Antibody swaps at the loops of a rubredoxin-like domain

A loop tyrosine, met by several heavy-chain side chains, is the landmark of this site on a rubredoxin-like domain-containing protein from Weeksellaceae. Every structure here is modelled, so each effect on binding is a prediction, not a measurement.

Target: MIEYNCRVCGFNIFPDEFWEDESPTYLICPCCGCESGNDDYKIDSIKQYRDIWISKGAKWFNPKEIPEDWHLEEQLEKIPTKFR

Starting antibody Fv: VH: DVQLQESGPSLVKPSQTLSLTCSVTGDSISSKAYSWIRKFPGNRLEYMGYVDIGGNTRYNPSLKSRISITRDTSKNQYYLDLNSVTTEDTATYYCANRPLQYWGQGTLVTVSA VL: DIVLTQSPATLSVTPGNSVSLSCRASQSVRYYLHWYQQKSHESPRLLIKAAWYRESGIPSRFSGSGSGTDFTLSINSVETEDFGMYFCQQSSRRLVTFGGGTKLEIK

In silico complex, binder last:
Amino acid sequence: MIEYNCRVCGFNIFPDEFWEDESPTYLICPCCGCESGNDDYKIDSIKQYRDIWISKGAKWFNPKEIPEDWHLEEQLEKIPTKFR
Amino acid sequence: DVQLQESGPSLVKPSQTLSLTCSVTGDSISSKAYSWIRKFPGNRLEYMGYVDIGGNTRYNPSLKSRISITRDTSKNQYYLDLNSVTTEDTATYYCANRPLQYWGQGTLVTVSA
Amino acid sequence: DIVLTQSPATLSVTPGNSVSLSCRASQSVRYYLHWYQQKSHESPRLLIKAAWYRESGIPSRFSGSGSGTDFTLSINSVETEDFGMYFCQQSSRRLVTFGGGTKLEIK
């Protein structure tokens, strides 16, 4: 099972992968800065990271990667249900 | 904060197994992946491998037949075994978390007759 | 394996001047390139994550730039505590690799 969507913020990094067959890739989400395998193993850690990130204004970790017409609410809908 | 500390012998004879321990505080080793890295004389760094949250390992192909990384979650320690060492394995050995953000202080291991 | 080539091997600088250290990758690592400082008898210290992101506690005189295959660590107004080794490291693969290092020394 391959995960293209950040467990924290929902950002899709296709064709890169955040997780592959229960093994993290350790890549860093350009949106929220979450590192696969470091910050996103447990649901409580995922939710805590997300809450902090949103409370600080949901700022992009790498501003150069912001898509045109980006909307936080639309992206959060892409978070897989089991990580909400 | 996460802290890591290497321990083990400073001198190992050729053909023997080099065995090191990394003690971790401030985090559970069952919740993250942890690595071994070494620095040779002349300042070349080599990533040796890691053990992940499930206990699975990935090793540098150059070491694959000689290296073993294991852990004891009850002691919050993980280990390096490097078999059949030669003088070319003389290096400072570091443990670190997988993102290489937190490093131990390093331990020099000399391989000499 | 992804080979990281750092240049120059040694860089001599008078404190107060600015320098740039180069890291080139044999293939694209996108932005998954990190910079470390290692002083004598110390462990490596992460300075810059993901090409540009300065770690907490790292002075603002350090900055990183680049993407793909060409990366730069810049140090504006070098201070005496900055002398030591600098390494780049890529994490675009699960098994990471390091550059050969640049020694920053007093001129």

Numbering runs sequentially along each chain, without an antibody scheme. Three-letter residue names with no chain label belong to the target. Each mutant is made from, and compared with, the best design so far, called the reference.

The first mutant, light-chain W52S, removes a tryptophan lying against Phe61, Asn62 and Pro63. It is predicted to be damaging. Serine makes no lasting contact, so lost packing is the likely cost.

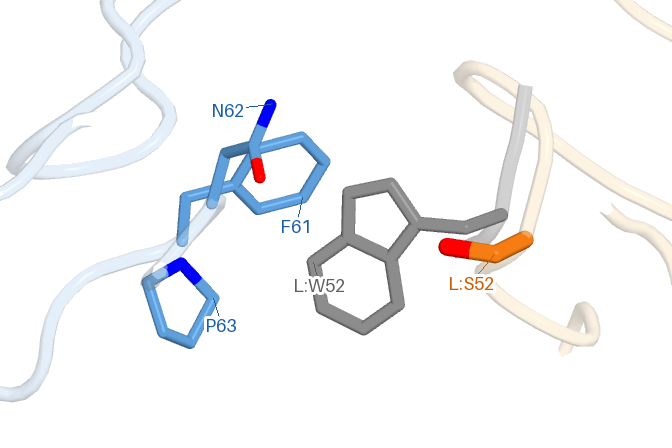
Light-chain W52S beside Phe61, Asn62 and Pro63, with the old side chain gray, the new orange and target residues blue. The close-ups each come from a single predicted structure, whose polar contacts are dashed; the text goes by what most predictions agree on, which may be fewer bonds.

Heavy-chain Y50F with light-chain S91P and R94V replaces a tyrosine on Tyr26, a serine grazing Leu27, and an arginine that pairs with Glu20 and hydrogen-bonds to Ser23 and Pro24. The modelled interface deteriorates sharply. Phenylalanine keeps Tyr26 and proline skims it, but valine loses contact and the antibody shifts, suggesting that the arginine is an anchor.

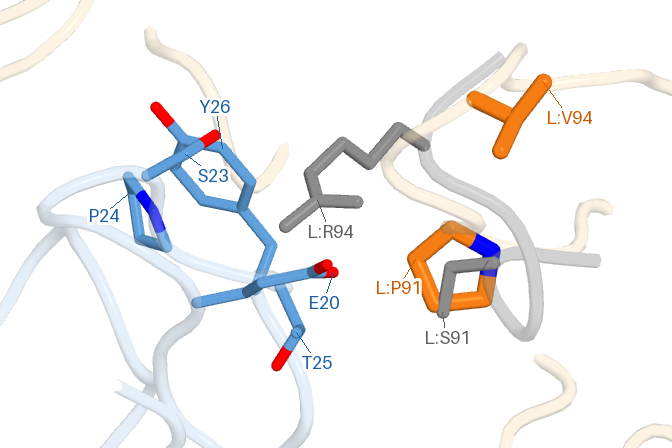
Light-chain R94V and S91P with Glu20 and Ser23 through Tyr26.

Heavy-chain A33P alters a contact with Tyr26, while light-chain W52S and Y53H replace two rings on Phe61. This mutant is predicted to be beneficial and becomes the reference. Proline touches Tyr26, Gly37 and Asn38, serine hydrogen-bonds to Asn62, and histidine bonds to the Phe61 backbone. Since W52S alone is unfavorable, its companions probably compensate.

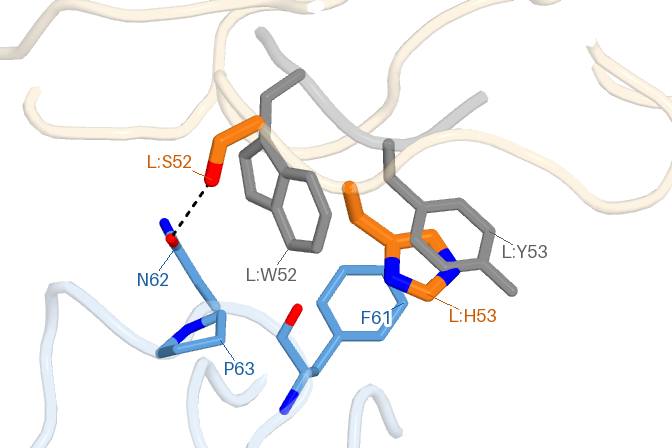
Light-chain W52S and Y53H beside Phe61, Asn62 and Pro63.

Heavy-chain P99A changes a contact with Glu35 and Asn38, light-chain Y31E one with Pro30 and Glu65, and light-chain S52D the bond to Asn62. The set is predicted to be neutral. Alanine barely reaches the target and aspartate loses contact. Glutamate pairs with Lys64 but sits near Glu65, so attraction and repulsion may cancel.

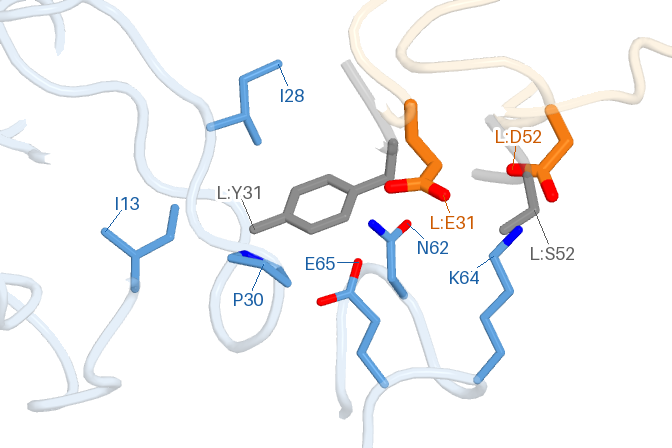
Light-chain Y31E and S52D near Pro30, Asn62, Lys64 and Glu65.

Light-chain Y31F removes only the hydroxyl from the ring on Pro30 and Glu65. The modelled interface improves, and the swap is kept. Phenylalanine nestles among Ile28, Pro30, Phe61 and Asn62, while light-chain Arg30 gains a salt bridge to Glu65. This largely nonpolar patch seems to prefer a plain ring.

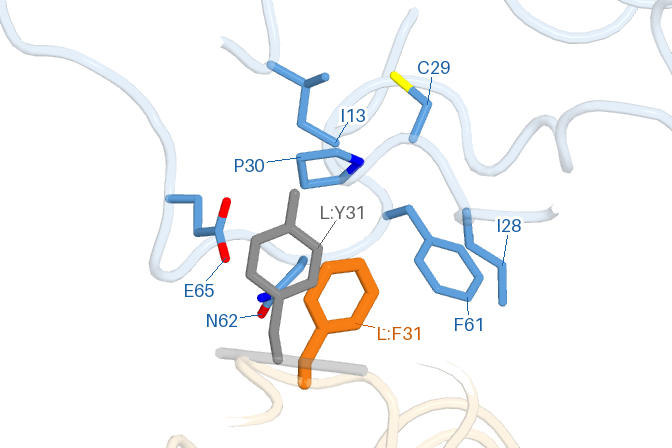
Light-chain Y31F among Ile28, Pro30, Phe61, Asn62 and Glu65.

Heavy-chain R98F with light-chain Y32L and A50V replaces an arginine on Tyr26, a tyrosine that covers Leu27 and bonds to the Ile28 backbone, and an alanine against Phe61. The result is predicted to be severely deleterious. The antibody cannot be placed reliably, so no contacts explain it.

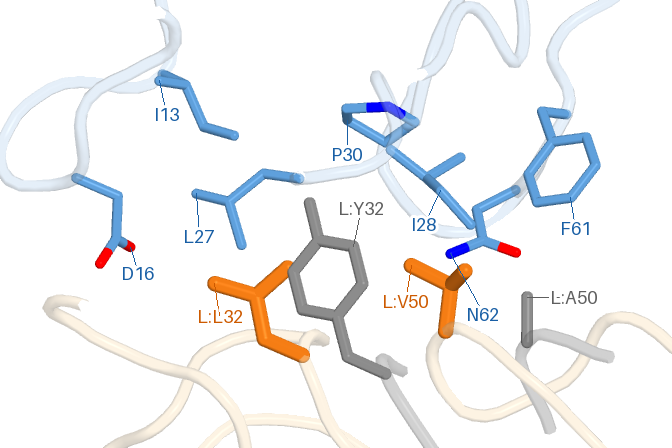
Light-chain Y32L and A50V with Leu27, Ile28 and Phe61.

Heavy-chain R58G removes a glancing contact with Ser23, while light-chain F31L and Y32H replace both rings on Ile28. The modelled interface deteriorates greatly. Glycine has no contact, leucine touches Asn62 and Glu65, and histidine keeps only Leu27. Losing the packing and backbone bond at Ile28 is a plausible cause.

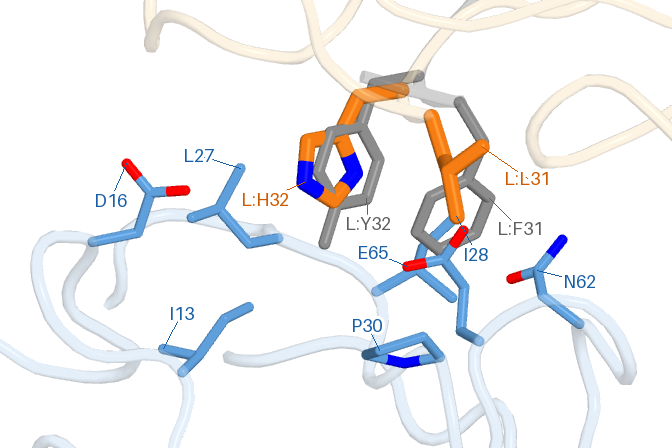
Light-chain F31L and Y32H near Leu27, Ile28, Asn62 and Glu65.

Heavy-chain R58N and light-chain S91Y change residues skimming Ser23 and Leu27, and light-chain F31Y restores the hydroxyl by Pro30. Together they are predicted to be damaging. Asparagine makes no contact, and the restored tyrosine withdraws to Pro30 and Glu65. Light-chain Tyr91 covers Leu27 and Ile28, perhaps displacing light-chain Tyr32, which loses its backbone bond.

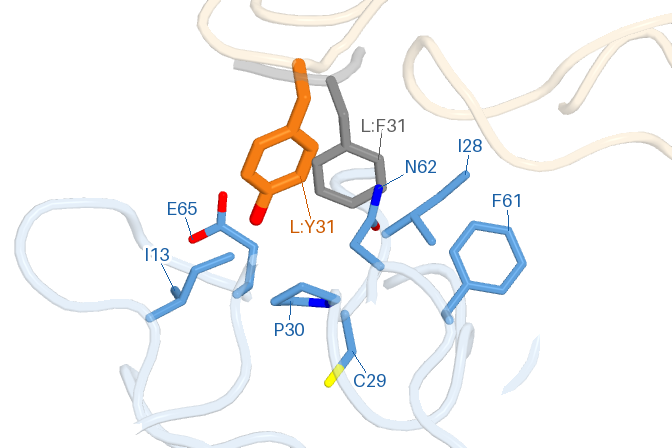
Light-chain F31Y with Ile28, Pro30, Phe61 and Glu65.

Heavy-chain S30T and N56K with light-chain R93K change residues lacking stable target contacts. The mutant is predicted to be advantageous and takes over as reference. Heavy-chain Lys56 grazes Ser23 and light-chain Arg30 gains Ile13, but these small differences do not clearly explain the gain.

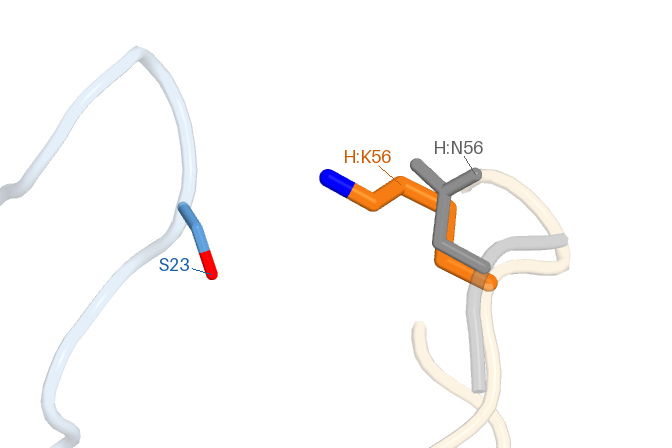
Heavy-chain N56K beside Ser23.

Heavy-chain S28P and S31N with light-chain V96L also replace residues that do not engage the target. They are predicted to be tolerated, without gain, probably because the new side chains stay out of contact too.

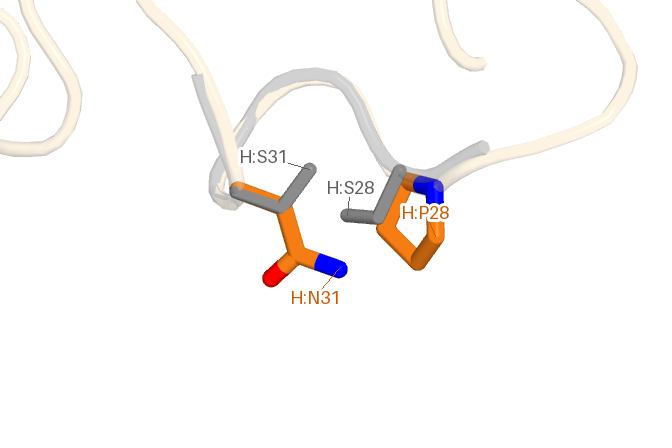
Heavy-chain S31N and S28P, with no target residue close enough to draw.

Heavy-chain R58E and P99S replace an arginine now bonded to Ser23 and a proline on Glu35, alongside light-chain R54L at a noncontacting position. The effect is predicted to be neutral. The Ser23 bond goes and serine only brushes Glu35, but light-chain Lys49 pairs with that glutamate, possibly offsetting the losses.

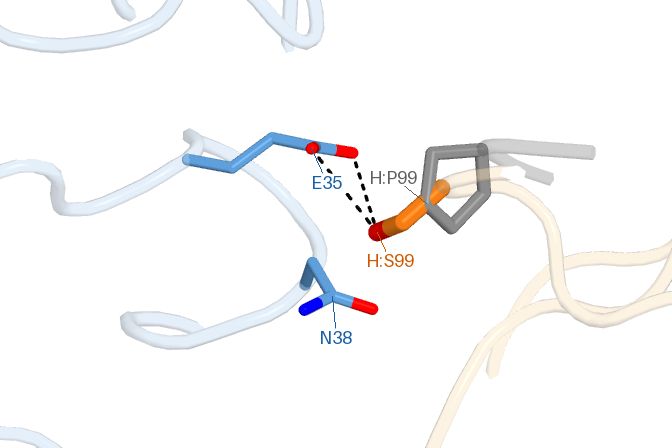
Heavy-chain P99S near Glu35 and Asn38.

Light-chain Y32Q, H53N and E55M replace rings bonded to the Ile28 and Phe61 backbones, plus a noncontacting glutamate. The modelled interface deteriorates. Both amides preserve those bonds, yet light-chain Arg30 loses Ile13 and Glu65, and light-chain Phe31 loses Phe61. The rings may help position their neighbors.

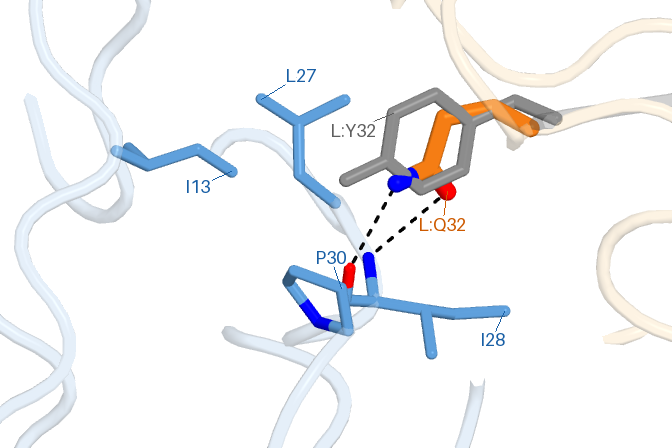
Light-chain Y32Q with Ile13, Leu27, Ile28 and Pro30.

Light-chain Y32Q recurs at Ile28, with light-chain R94S at the Glu20 salt bridge and heavy-chain K32Q at a faint Asn38 contact. This combination is predicted to be deleterious. The light-chain glutamine bonds to the Tyr26 and Ile28 backbones, but serine retains none of the arginine's contacts, a likely part of the cost.

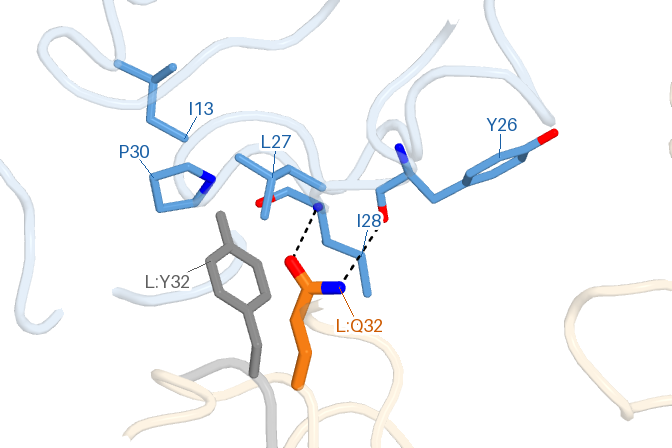
Light-chain Y32Q beside Tyr26, Leu27 and Ile28.

Light-chain K49G removes a framework side chain resting on Ile28. The swap is predicted to be tolerated, and the reference stands. Glycine makes no replacement contact, suggesting that this packing is dispensable.

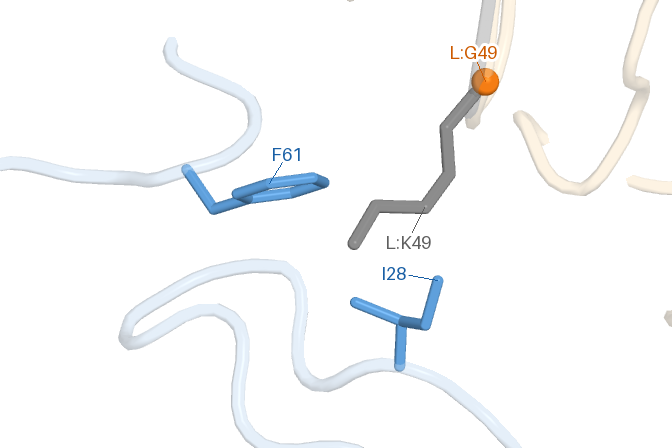
Light-chain K49G near Ile28 and Phe61.

Heavy-chain P33L, Y50E and R98W replace the residues around Tyr26, the last also bonded through its backbone to Asn38. The mutant is predicted to be damaging. Leucine and tryptophan still meet Tyr26, and tryptophan bonds to Glu35, but glutamate loses contact and light-chain Arg94 releases Glu20. A carboxylate is probably a poor substitute for nonpolar packing.

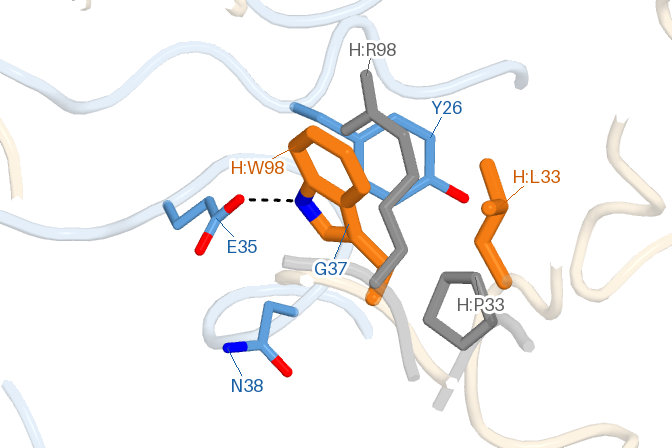
Heavy-chain R98W and P33L with Tyr26, Glu35, Gly37 and Asn38.

Heavy-chain Y50V with light-chain F31I and R94L puts branched side chains in place of the partners of Tyr26, Pro30 and Glu20, respectively. Here the modelled interface deteriorates. Valine and leucine touch Tyr26, but the arginine's polar bonds vanish, and isoleucine misses Ile28 and Pro30. Nonpolar character alone seems insufficient without the reach and shape.

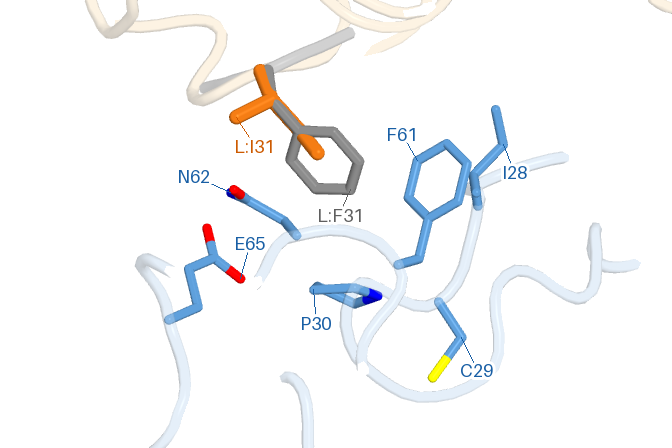
Light-chain F31I among Ile28, Pro30, Phe61 and Asn62.

Light-chain F31A, Y32K and R94E replace both rings on Ile28 and reverse the charge facing Glu20. They are predicted to be strongly damaging. No dependable arrangement of the complex emerges, so lost packing and charge repulsion remain conjectures.

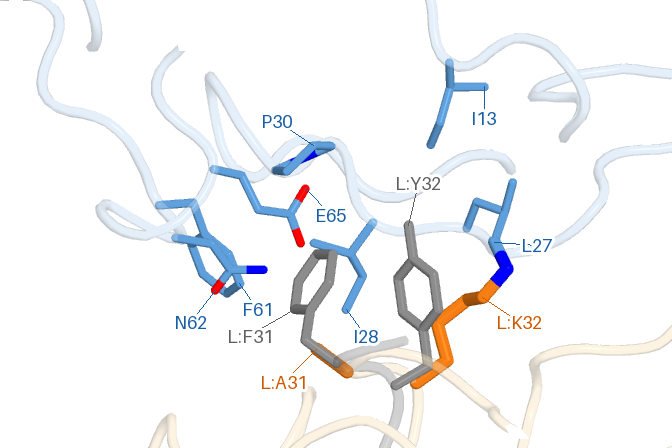
Light-chain Y32K and F31A near Leu27, Ile28, Pro30 and Phe61.

The best design carries heavy-chain S30T, A33P and N56K with light-chain Y31F, W52S, Y53H and R93K. Its interface is modelled with confidence and is predicted to be far better than the starting one.

Final antibody Fv: VH: DVQLQESGPSLVKPSQTLSLTCSVTGDSITSKPYSWIRKFPGNRLEYMGYVDIGGKTRYNPSLKSRISITRDTSKNQYYLDLNSVTTEDTATYYCANRPLQYWGQGTLVTVSA VL: DIVLTQSPATLSVTPGNSVSLSCRASQSVRFYLHWYQQKSHESPRLLIKAASHRESGIPSRFSGSGSGTDFTLSINSVETEDFGMYFCQQSSKRLVTFGGGTKLEIK

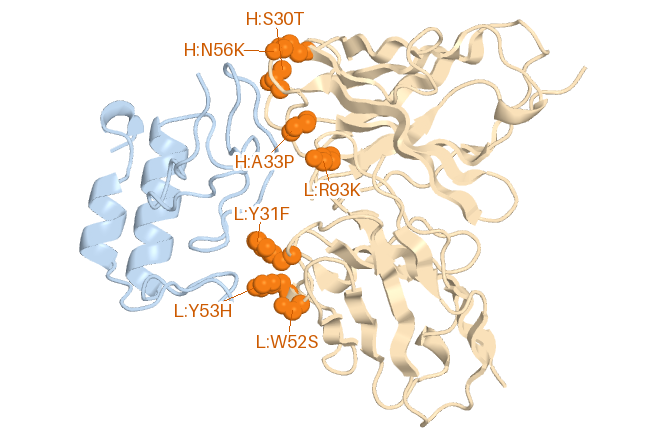
The final complex, with the target pale blue, the antibody pale orange and side chains differing from the start as orange spheres.

The predictions favor two neighboring aromatic rings: light-chain Phe31 on the patch formed by Ile28, Pro30 and Phe61, and light-chain Tyr32 on Leu27 and the Ile28 backbone. Long, positive side chains flank them, with light-chain Arg94 reaching Glu20 and the nearby backbone, and light-chain Arg30, never itself swapped, meeting Asp16 and Glu65. Heavy-chain Pro33, Tyr50 and Arg98 supply packing around Tyr26, while light-chain His53 offers Phe61 both a ring and a hydrogen bond.

The models disfavor a hydroxyl on light-chain Phe31, replacement of light-chain Tyr32, shorter side chains in place of light-chain Arg94, and wholesale rebuilding around Tyr26. Of these, only the hydroxyl is tested alone, so the rest are inferences from combined swaps.